# Fitting a nanobody to a mixed surface on TonB

A surface that mixes charges with small nonpolar patches poses an awkward chemical problem. Charged and polar groups give up water when a binder covers them and need partners in return, while nonpolar groups need a close fit. The target here, the energy transducer TonB from Paludibaculum, presents such a surface across its strands, loops and helices. The binder was a 119-residue nanobody (VHH).

Target sequence: MRIILPLFALLTWGNAASVQQPCKVGGDVSTPIPIVREEPVYTQAARAARINGTVFLTLVVDETGVPAQIKVERWQLKKKRGGKLVSDPMGLDQAAIGAVGQWRFRPARKDGQLVPVRAKVEITFRQ

Starting nanobody: QVQLVESGGGLVQAGGTLKLSCAASGSISSISVMAWYRQAPGKQRELVASIFSNGETNYADSVKGRFTISKDNAENTLYLRMNSLKPEDTAVYYCKAYQRGYYTPVAYWGQGTQVTVSS

Predicted starting complex, target first:
Amino acid sequence: MRIILPLFALLTWGNAASVQQPCKVGGDVSTPIPIVREEPVYTQAARAARINGTVFLTLVVDETGVPAQIKVERWQLKKKRGGKLVSDPMGLDQAAIGAVGQWRFRPARKDGQLVPVRAKVEITFRQ
Amino acid sequence: QVQLVESGGGLVQAGGTLKLSCAASGSISSISVMAWYRQAPGKQRELVASIFSNGETNYADSVKGRFTISKDNAENTLYLRMNSLKPEDTAVYYCKAYQRGYYTPVAYWGQGTQVTVSS
């Protein structure tokens, strides 16, 4: 990629991914605050199987408050009646990613600048 | 696809005012966040201001109180009104939009408009 230059530069910056490394929350870096939350859609398979519990996600909240790099860290999902952990999330992992991808945050700040930050989110599915 | 075209840049004296525009076209109904960035010579691109579809705004501290981001939904145009301009505001200003994606938002950028503030 290049430096973006003015004038008749017909070049687009290719993928102008943030050159800024995500900060960690704490110290002089503020916590991003969710301001738009979309609820995940319970998959038909998981609902029918009565799967409940929590999906744990990691992500980057960028400087505009938009989530990126959303990854499933783990899940703790059980059939409610038996209480046994399930090995198949039955699509609840993807449902959690899809919902959080639509979330918007008030972005983090460091020294008066809006900065990207690493964050964790827990998504709970209950019937 | 979303296309963004910036305009309104130019040369202005310190203390002056400019209003930048970013016209959005294409599949614009799913745009959730729009923003202005700037890049001064030799510096990294930085966020100036952003606006969510619900109207909430955020500003870098360096421009807070001087710059105003707004959006005209009828014209699908993002604005940046810049008052009390300083030489340190000299940069290429870029418009950015996020479109809702299936899992993660998709970002689009304009080509930029030059703002030069003389002392």

All structures and binding effects described here were computed, not measured. Residues are numbered sequentially along each chain, without an antibody numbering scheme.

In the starting model, the nanobody's CDR2 loop lay near the target's Arg104 and Pro107, while CDR3 reached the target's Val66, Ile70, Ile97 and Gln102. The framework also took part, touching the target's Glu63, Thr64 and Arg109. Each step changed the best design so far and was compared with it. Swaps always refer to the nanobody.

## N54D

Asn54, in the binder's CDR2, had no steady contact with the target. Replacing it with aspartate gave a predicted gain, and the swap was kept.

Asp54 formed a salt bridge with the target's Arg104. The binder's Glu56 joined it there as Ser32 lost its hydrogen bond to that arginine, and elsewhere the binder's Lys96 paired with the target's Asp62. Aspartate is about the size of asparagine, so the benefit probably came from placing a negative charge beside a positive one.

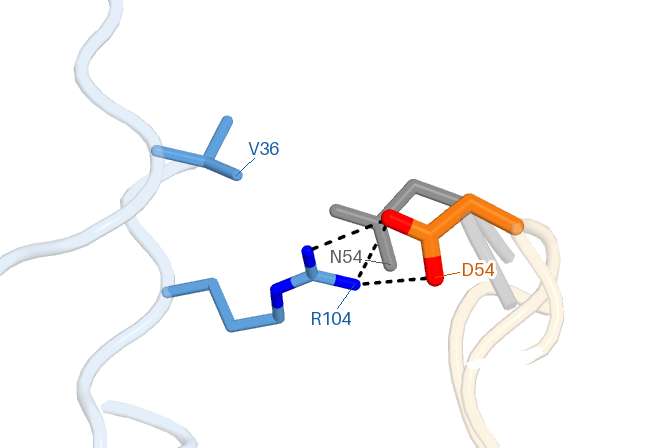
N54D is shown with the target's Val36 and Arg104, with the old side chain in gray, the new one in orange and target residues in blue. Here and below, any dashes link polar atoms that lie close in one sampled model; the description keeps to bonds found in a majority of the models.

## P105F

The binder's Pro105, in CDR3, rested against the target's Val66. Phenylalanine in its place was predicted to diminish binding and was dropped.

The ring reached further, touching the target's Val66, Pro67 and Gln102, but the binder's Glu56 lost its bridge to the target's Arg104. Proline restricts the backbone, and that restraint may have mattered more than added contact.

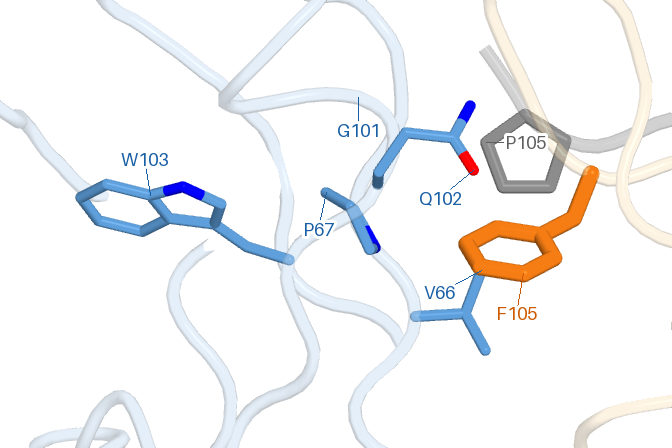
P105F is shown with the target's Val66, Pro67, Gly101, Gln102 and Trp103.

## Y59R + G101Q + T104V

In the binder's CDR2, Tyr59 hydrogen-bonded through its backbone to the target's Arg109. In CDR3, the Gly101 backbone bonded to the target's Gln102, and Thr104 lay against the target's Ile70. Changing all three brought a predicted loss, so none was retained.

Arg59 preserved the backbone bond, but Gln101 and Val104 found no steady partners. Loosened CDR3 contacts are a plausible cause, although the blame cannot be assigned to one swap.

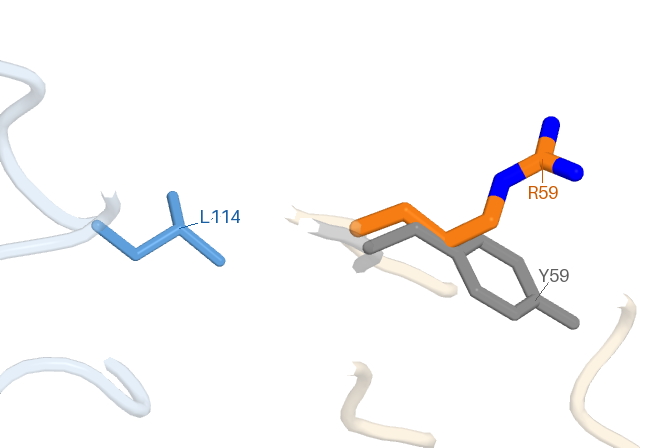
Y59R is shown beside the target's Leu114.

## Y59W

This step changed only the binder's Tyr59, with its backbone bond to the target's Arg109. The tryptophan variant was predicted to bind better and became the best design so far.

Trp59 made the same bond and added no steady contact. The binder's Lys64 no longer sat close to the target's Arg109, which may have eased repulsion between positive charges, but the contacts offer no firm explanation.

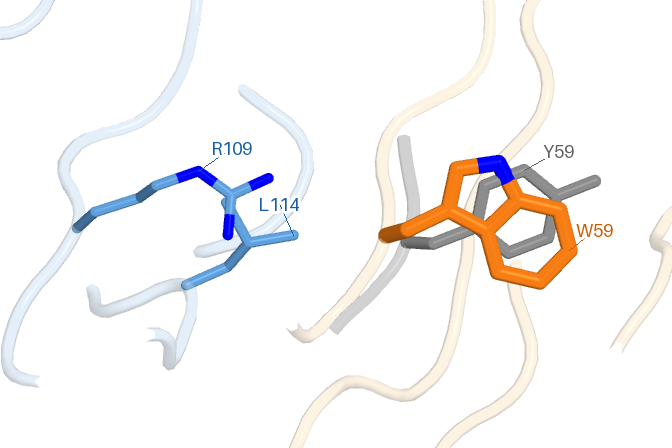
Y59W is shown with the target's Arg109 and Leu114.

## S50T + N58Q + Y103H

The binder's Ser50 and Asn58, in CDR2, touched the target's Thr64 and Pro107, respectively. Its Tyr103, in CDR3, lay on the target's Gly98 and made a backbone hydrogen bond to the target's Gln102. Together these swaps produced a large predicted loss and were discarded.

Thr50 and Gln58 kept the old partners, and His103 touched the target's Ile97 and Gly98. However, the nanobody shifted, and its Asp54 and Glu56 separated from the target's Arg104. That separation probably contributed, whichever swaps caused it.

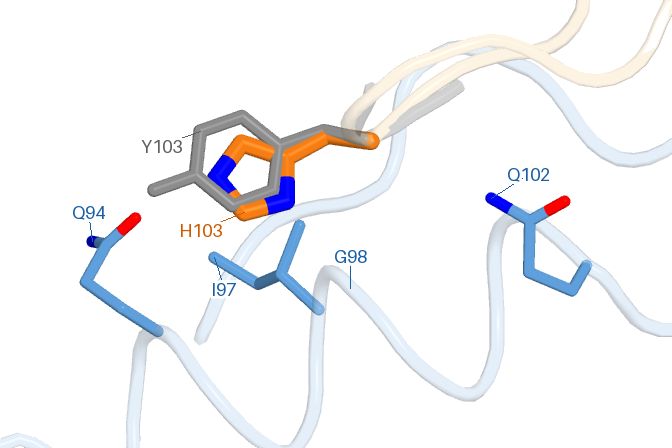
Y103H is shown with the target's Gln94, Ile97, Gly98 and Gln102.

## A35S

Ala35, in the binder's CDR1, only grazed the target's Thr64. Serine was predicted to be harmful, so alanine stayed.

Ser35 made equally slight contact. A hydroxyl may have been costly to shelter without a partner, though the contacts themselves do not explain the result.

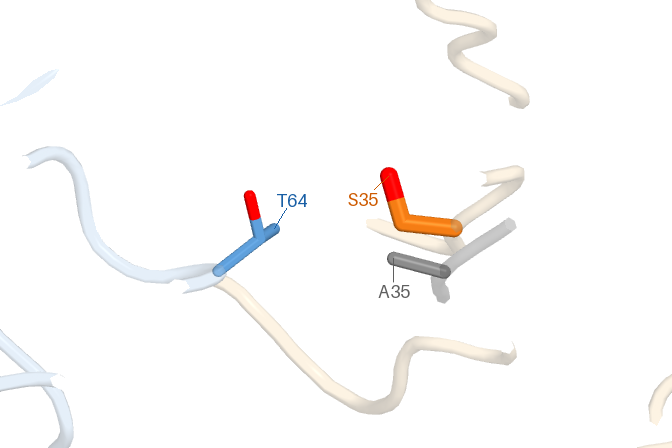
A35S is shown next to the target's Thr64.

## Y98T

The binder's Tyr98, in CDR3, hydrogen-bonded to the target's Asp62 and packed against that residue and Val66. Threonine left predicted binding essentially unchanged and was not adopted.

Thr98 just brushed the target's Val66, and the binder's Lys96 lost its bridge to Asp62. Meanwhile, the binder's Leu47 and Phe52 gained contact with the target's Thr64 and Val66, respectively. These gains may have offset the losses.

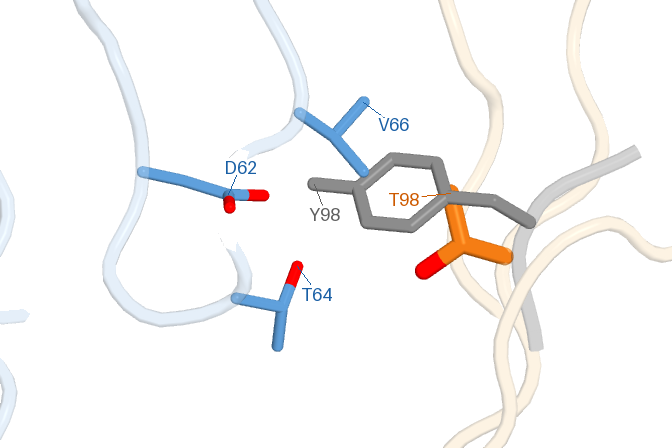
Y98T is shown with the target's Asp62, Thr64 and Val66.

## Y103L

The binder's Tyr103 still touched the target's Gly98 and bonded through its backbone to Gln102. Leucine was predicted to be harmless but offered no advantage, so the design stayed as it was.

Leu103 settled against the target's Ile97 instead. One nonpolar contact apparently substituted for another, suggesting that the aromatic ring was dispensable.

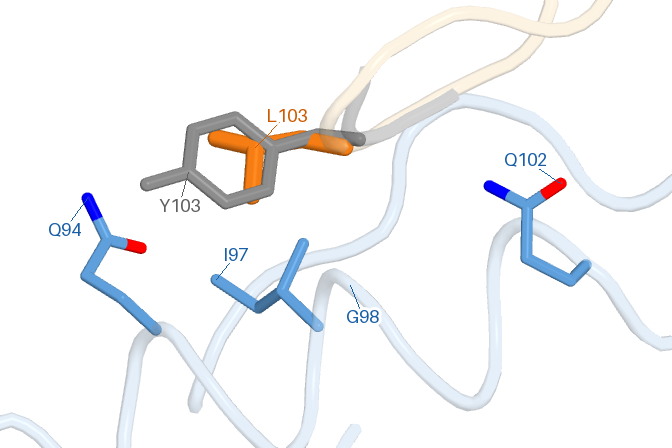
Y103L is shown with the target's Gln94, Ile97, Gly98 and Gln102.

## Y98S

The binder's Tyr98, still against the target's Asp62 and Val66, was next shortened to serine. This was predicted to boost binding, and it was carried forward with N54D and Y59W.

Ser98 had no steady target contact. The exchanges seen with threonine recurred, but this time the nanobody shifted and its Tyr102 hydrogen-bonded to the backbone of the target's Gln94. Perhaps the smaller, unbranched serine allowed a repositioning that threonine did not. A swap can act by making room for other residues.

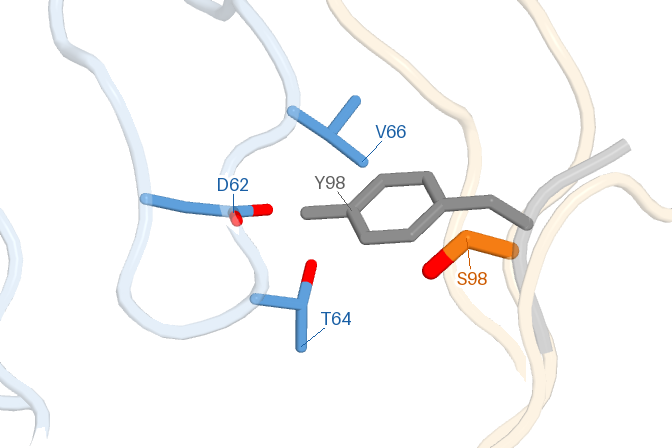
Y98S is shown with the target's Asp62, Thr64 and Val66.

## D54S

The binder's Asp54 was paired with the target's Arg104. With serine there, the nanobody was predicted to bind worse, and aspartate was retained.

Ser54 made no steady contact, and the binder's Glu56 also lost its bridge. The binder's Ser32 regained its hydrogen bond to the arginine, largely reversing the changes seen with N54D. Asparagine and serine both fared worse than aspartate, which points to charge as the useful property.

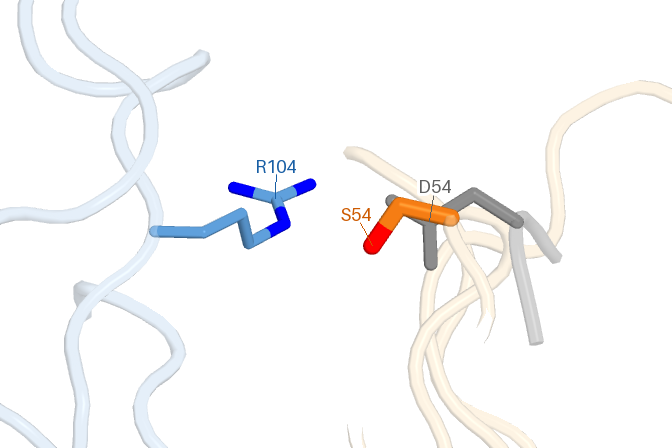
D54S is shown with the target's Arg104.

## Y102M

Tyr102, in the binder's CDR3, hydrogen-bonded to the target's Gln94 and covered Ile97 and Gly98 on the same helix. Methionine made no appreciable difference to predicted binding and was set aside.

Met102 only skimmed the target's Ile70, Gln94 and Ile97. The tyrosine's contacts therefore seem to have contributed less than their appearance suggested.

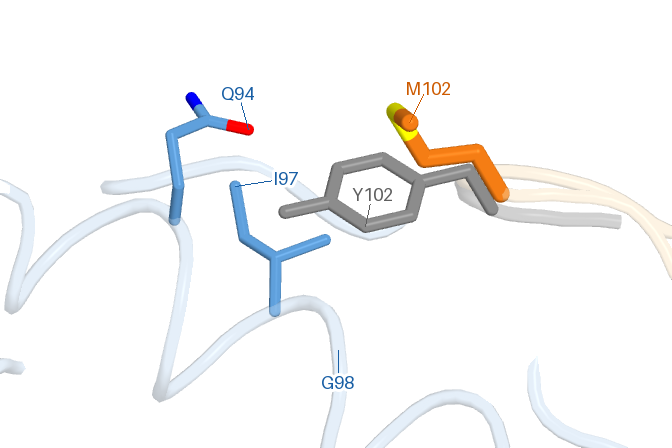
Y102M is shown with the target's Gln94, Ile97 and Gly98.

## F52V + Y103F + T104I

The binder's Phe52, in CDR2, packed against the target's Val66 and Arg104. Its Tyr103 now touched the target's Ile97 and made backbone-to-backbone hydrogen bonds with Gln69 and Ile70, while its Thr104 bonded to the Gln69 backbone. The combination was predicted to diminish binding sharply and was abandoned.

The nanobody moved, leaving Val52 without a steady partner and Ile104 with only glancing contacts. Phe103 lay on the target's Ile97 and Gly98, with its backbone bonded to Gln102 instead. The salt bridges to the target's Arg104 also broke. Disruption in both loops probably mattered, but the swaps' shares cannot be separated.

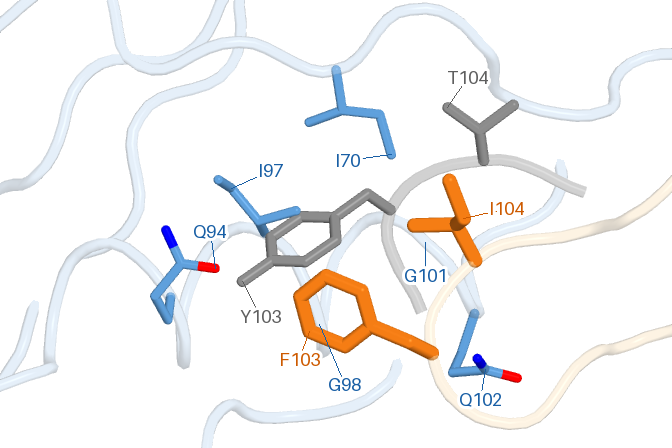
Y103F + T104I is shown with the target's Ile70, Gln94, Ile97, Gly98, Gly101 and Gln102, with the old binder laid onto the new pose.

## F52L

Here the binder's Phe52, lying against the target's Val66 and Arg104, was changed on its own. Leucine caused a large predicted loss, so phenylalanine remained.

Leu52 touched the target's Ile35 instead. The pose shifted, and the binder's Asp54 and Glu56 again lost the target's Arg104. A flat ring can lie along an arginine side chain and may have held this one near the acidic residues. Hydrophobicity alone was apparently insufficient.

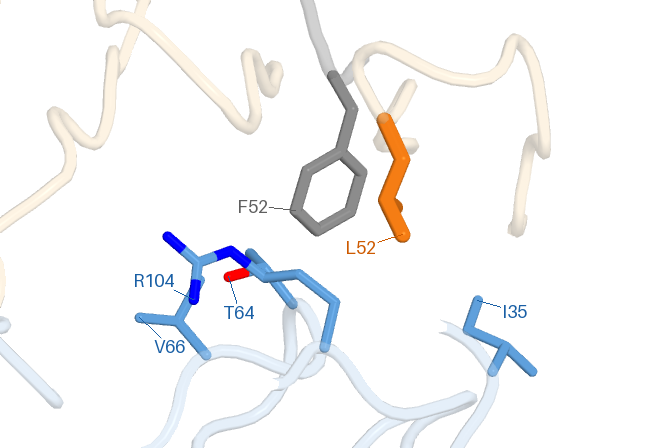
F52L is shown with the target's Ile35, Thr64, Val66 and Arg104.

## R100Q + Y103S + A107E

These swaps all lay in the binder's CDR3. Arg100 touched and hydrogen-bonded to the target's Gln102, Tyr103 contacted the target's Gln69, Ile70 and Ile97, and Ala107 had no steady partner. The set was predicted to be helpful, and all three swaps were kept.

Gln100 packed on the target's Val66 and hydrogen-bonded to the backbone of the target's Gly101 and Trp103. Ser103 preserved the backbone pairing with the target's Gln69 and Ile70. Glu107 landed near the target's Asp62, a potentially repulsive arrangement, yet the binder's Lys96 regained its bridge to that aspartate. A closer polar fit may explain the gain, but no swap was tested alone.

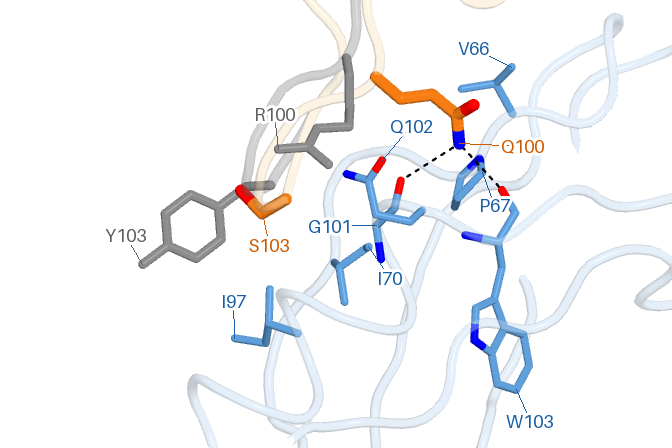
Y103S + R100Q is shown with the target's Val66, Pro67, Ile70, Ile97, Gly101, Gln102 and Trp103.

## P105L

The binder's Pro105 now touched the target's Val66 and Ala68. Leucine was predicted to be harmful and was not kept.

Leu105 had the same partners, but the binder's Ser103 lost its backbone bond to the target's Gln69, and its Tyr102 lost some helix packing. Together with P105F, this suggests that proline helped shape the loop.

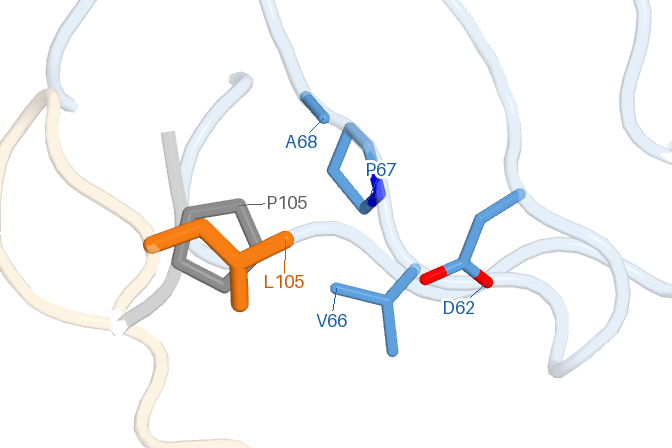
P105L is shown with the target's Asp62, Val66, Pro67 and Ala68.

## Y102G

The binder's Tyr102 lay across the target's Gln94, Ile97 and Gly98 and bonded to the Gln94 backbone. Removing its side chain was predicted to be neutral, and the best design so far was unchanged.

Gly102 made only faint contacts, and the binder's Gly101 lost its bond to the target's Gln102. As with methionine, the result suggests that little depended on this ring.

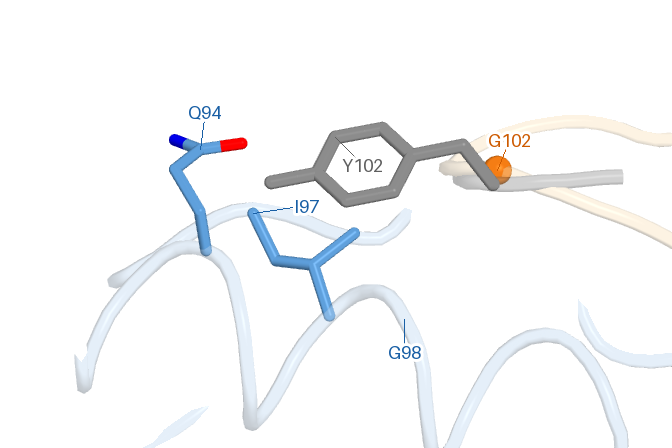
Y102G is shown with the target's Gln94, Ile97 and Gly98.

## F52D + W59I + Y102H

The binder's Phe52 touched the target's Thr64, Val66 and Arg104. Its Trp59 backbone bonded to the target's Arg109, and its Tyr102 lay on the helix around the target's Ile97. Predicted binding held about level after these swaps, which were not adopted.

Asp52 packed against the target's Arg104 and formed a salt bridge with it. Ile59 kept the backbone bond, and His102 kept the helix packing. Unlike valine or leucine, aspartate may have replaced the ring's hold on the arginine with charge attraction, although the accompanying swaps leave this uncertain.

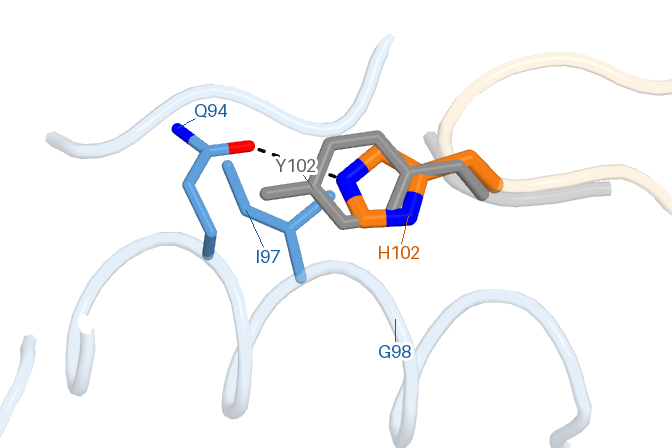
Y102H is shown with the target's Gln94, Ile97 and Gly98.

## E56D

Glu56, in the binder's CDR2, formed a salt bridge with the target's Arg104. Shortening it to aspartate brought neither a predicted gain nor a predicted loss, so glutamate stayed.

Asp56 made the same bridge, suggesting that either side-chain length could reach the flexible arginine.

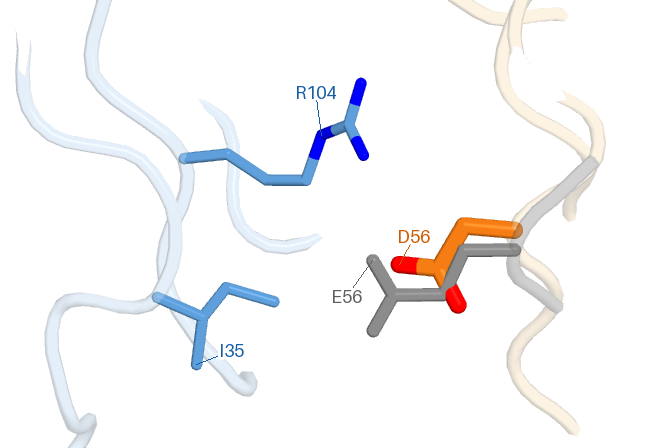
E56D is shown with the target's Ile35 and Arg104.

## The resulting design

The best design overall carried N54D + Y59W + Y98S + R100Q + Y103S + A107E. It was predicted to bind far better than the starting nanobody, and its interface was modelled with confidence.

Final sequence: QVQLVESGGGLVQAGGTLKLSCAASGSISSISVMAWYRQAPGKQRELVASIFSDGETNWADSVKGRFTISKDNAENTLYLRMNSLKPEDTAVYYCKASQQGYSTPVEYWGQGTQVTVSS

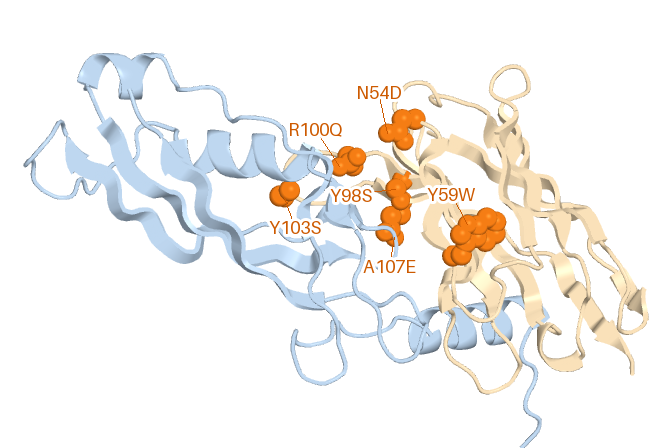
The whole final complex is shown with the target in pale blue, the binder in pale orange and the side chains that differ from the start as orange spheres.

## What this target wants from a binder

The predictions favor acidic side chains around the target's Arg104: aspartate at binder position 54 and either acid at 56. Every large predicted loss involved breaking these salt bridges. Binder position 52 appears to need a residue that also engages the arginine, with phenylalanine the best supported and aspartate a possibility.

Along the target's Glu63, Thr64 and Arg109, the models retained framework contacts from the binder's Tyr37, Leu47 and Asp61, although these were never varied. Nearby, they favored tryptophan over tyrosine at binder position 59, for unclear reasons.

In CDR3, the predictions favor a small serine at 98, proline at 105, and hydrogen bonds to exposed target backbone. Gln100, Ser103 and Glu107 are supported only as a set, while binder position 102 tolerated very different side chains.

The changes to avoid in the binder, according to these predictions, are a neutral residue at 54, an aliphatic one at 52, serine at 35 and a bulky replacement for Pro105.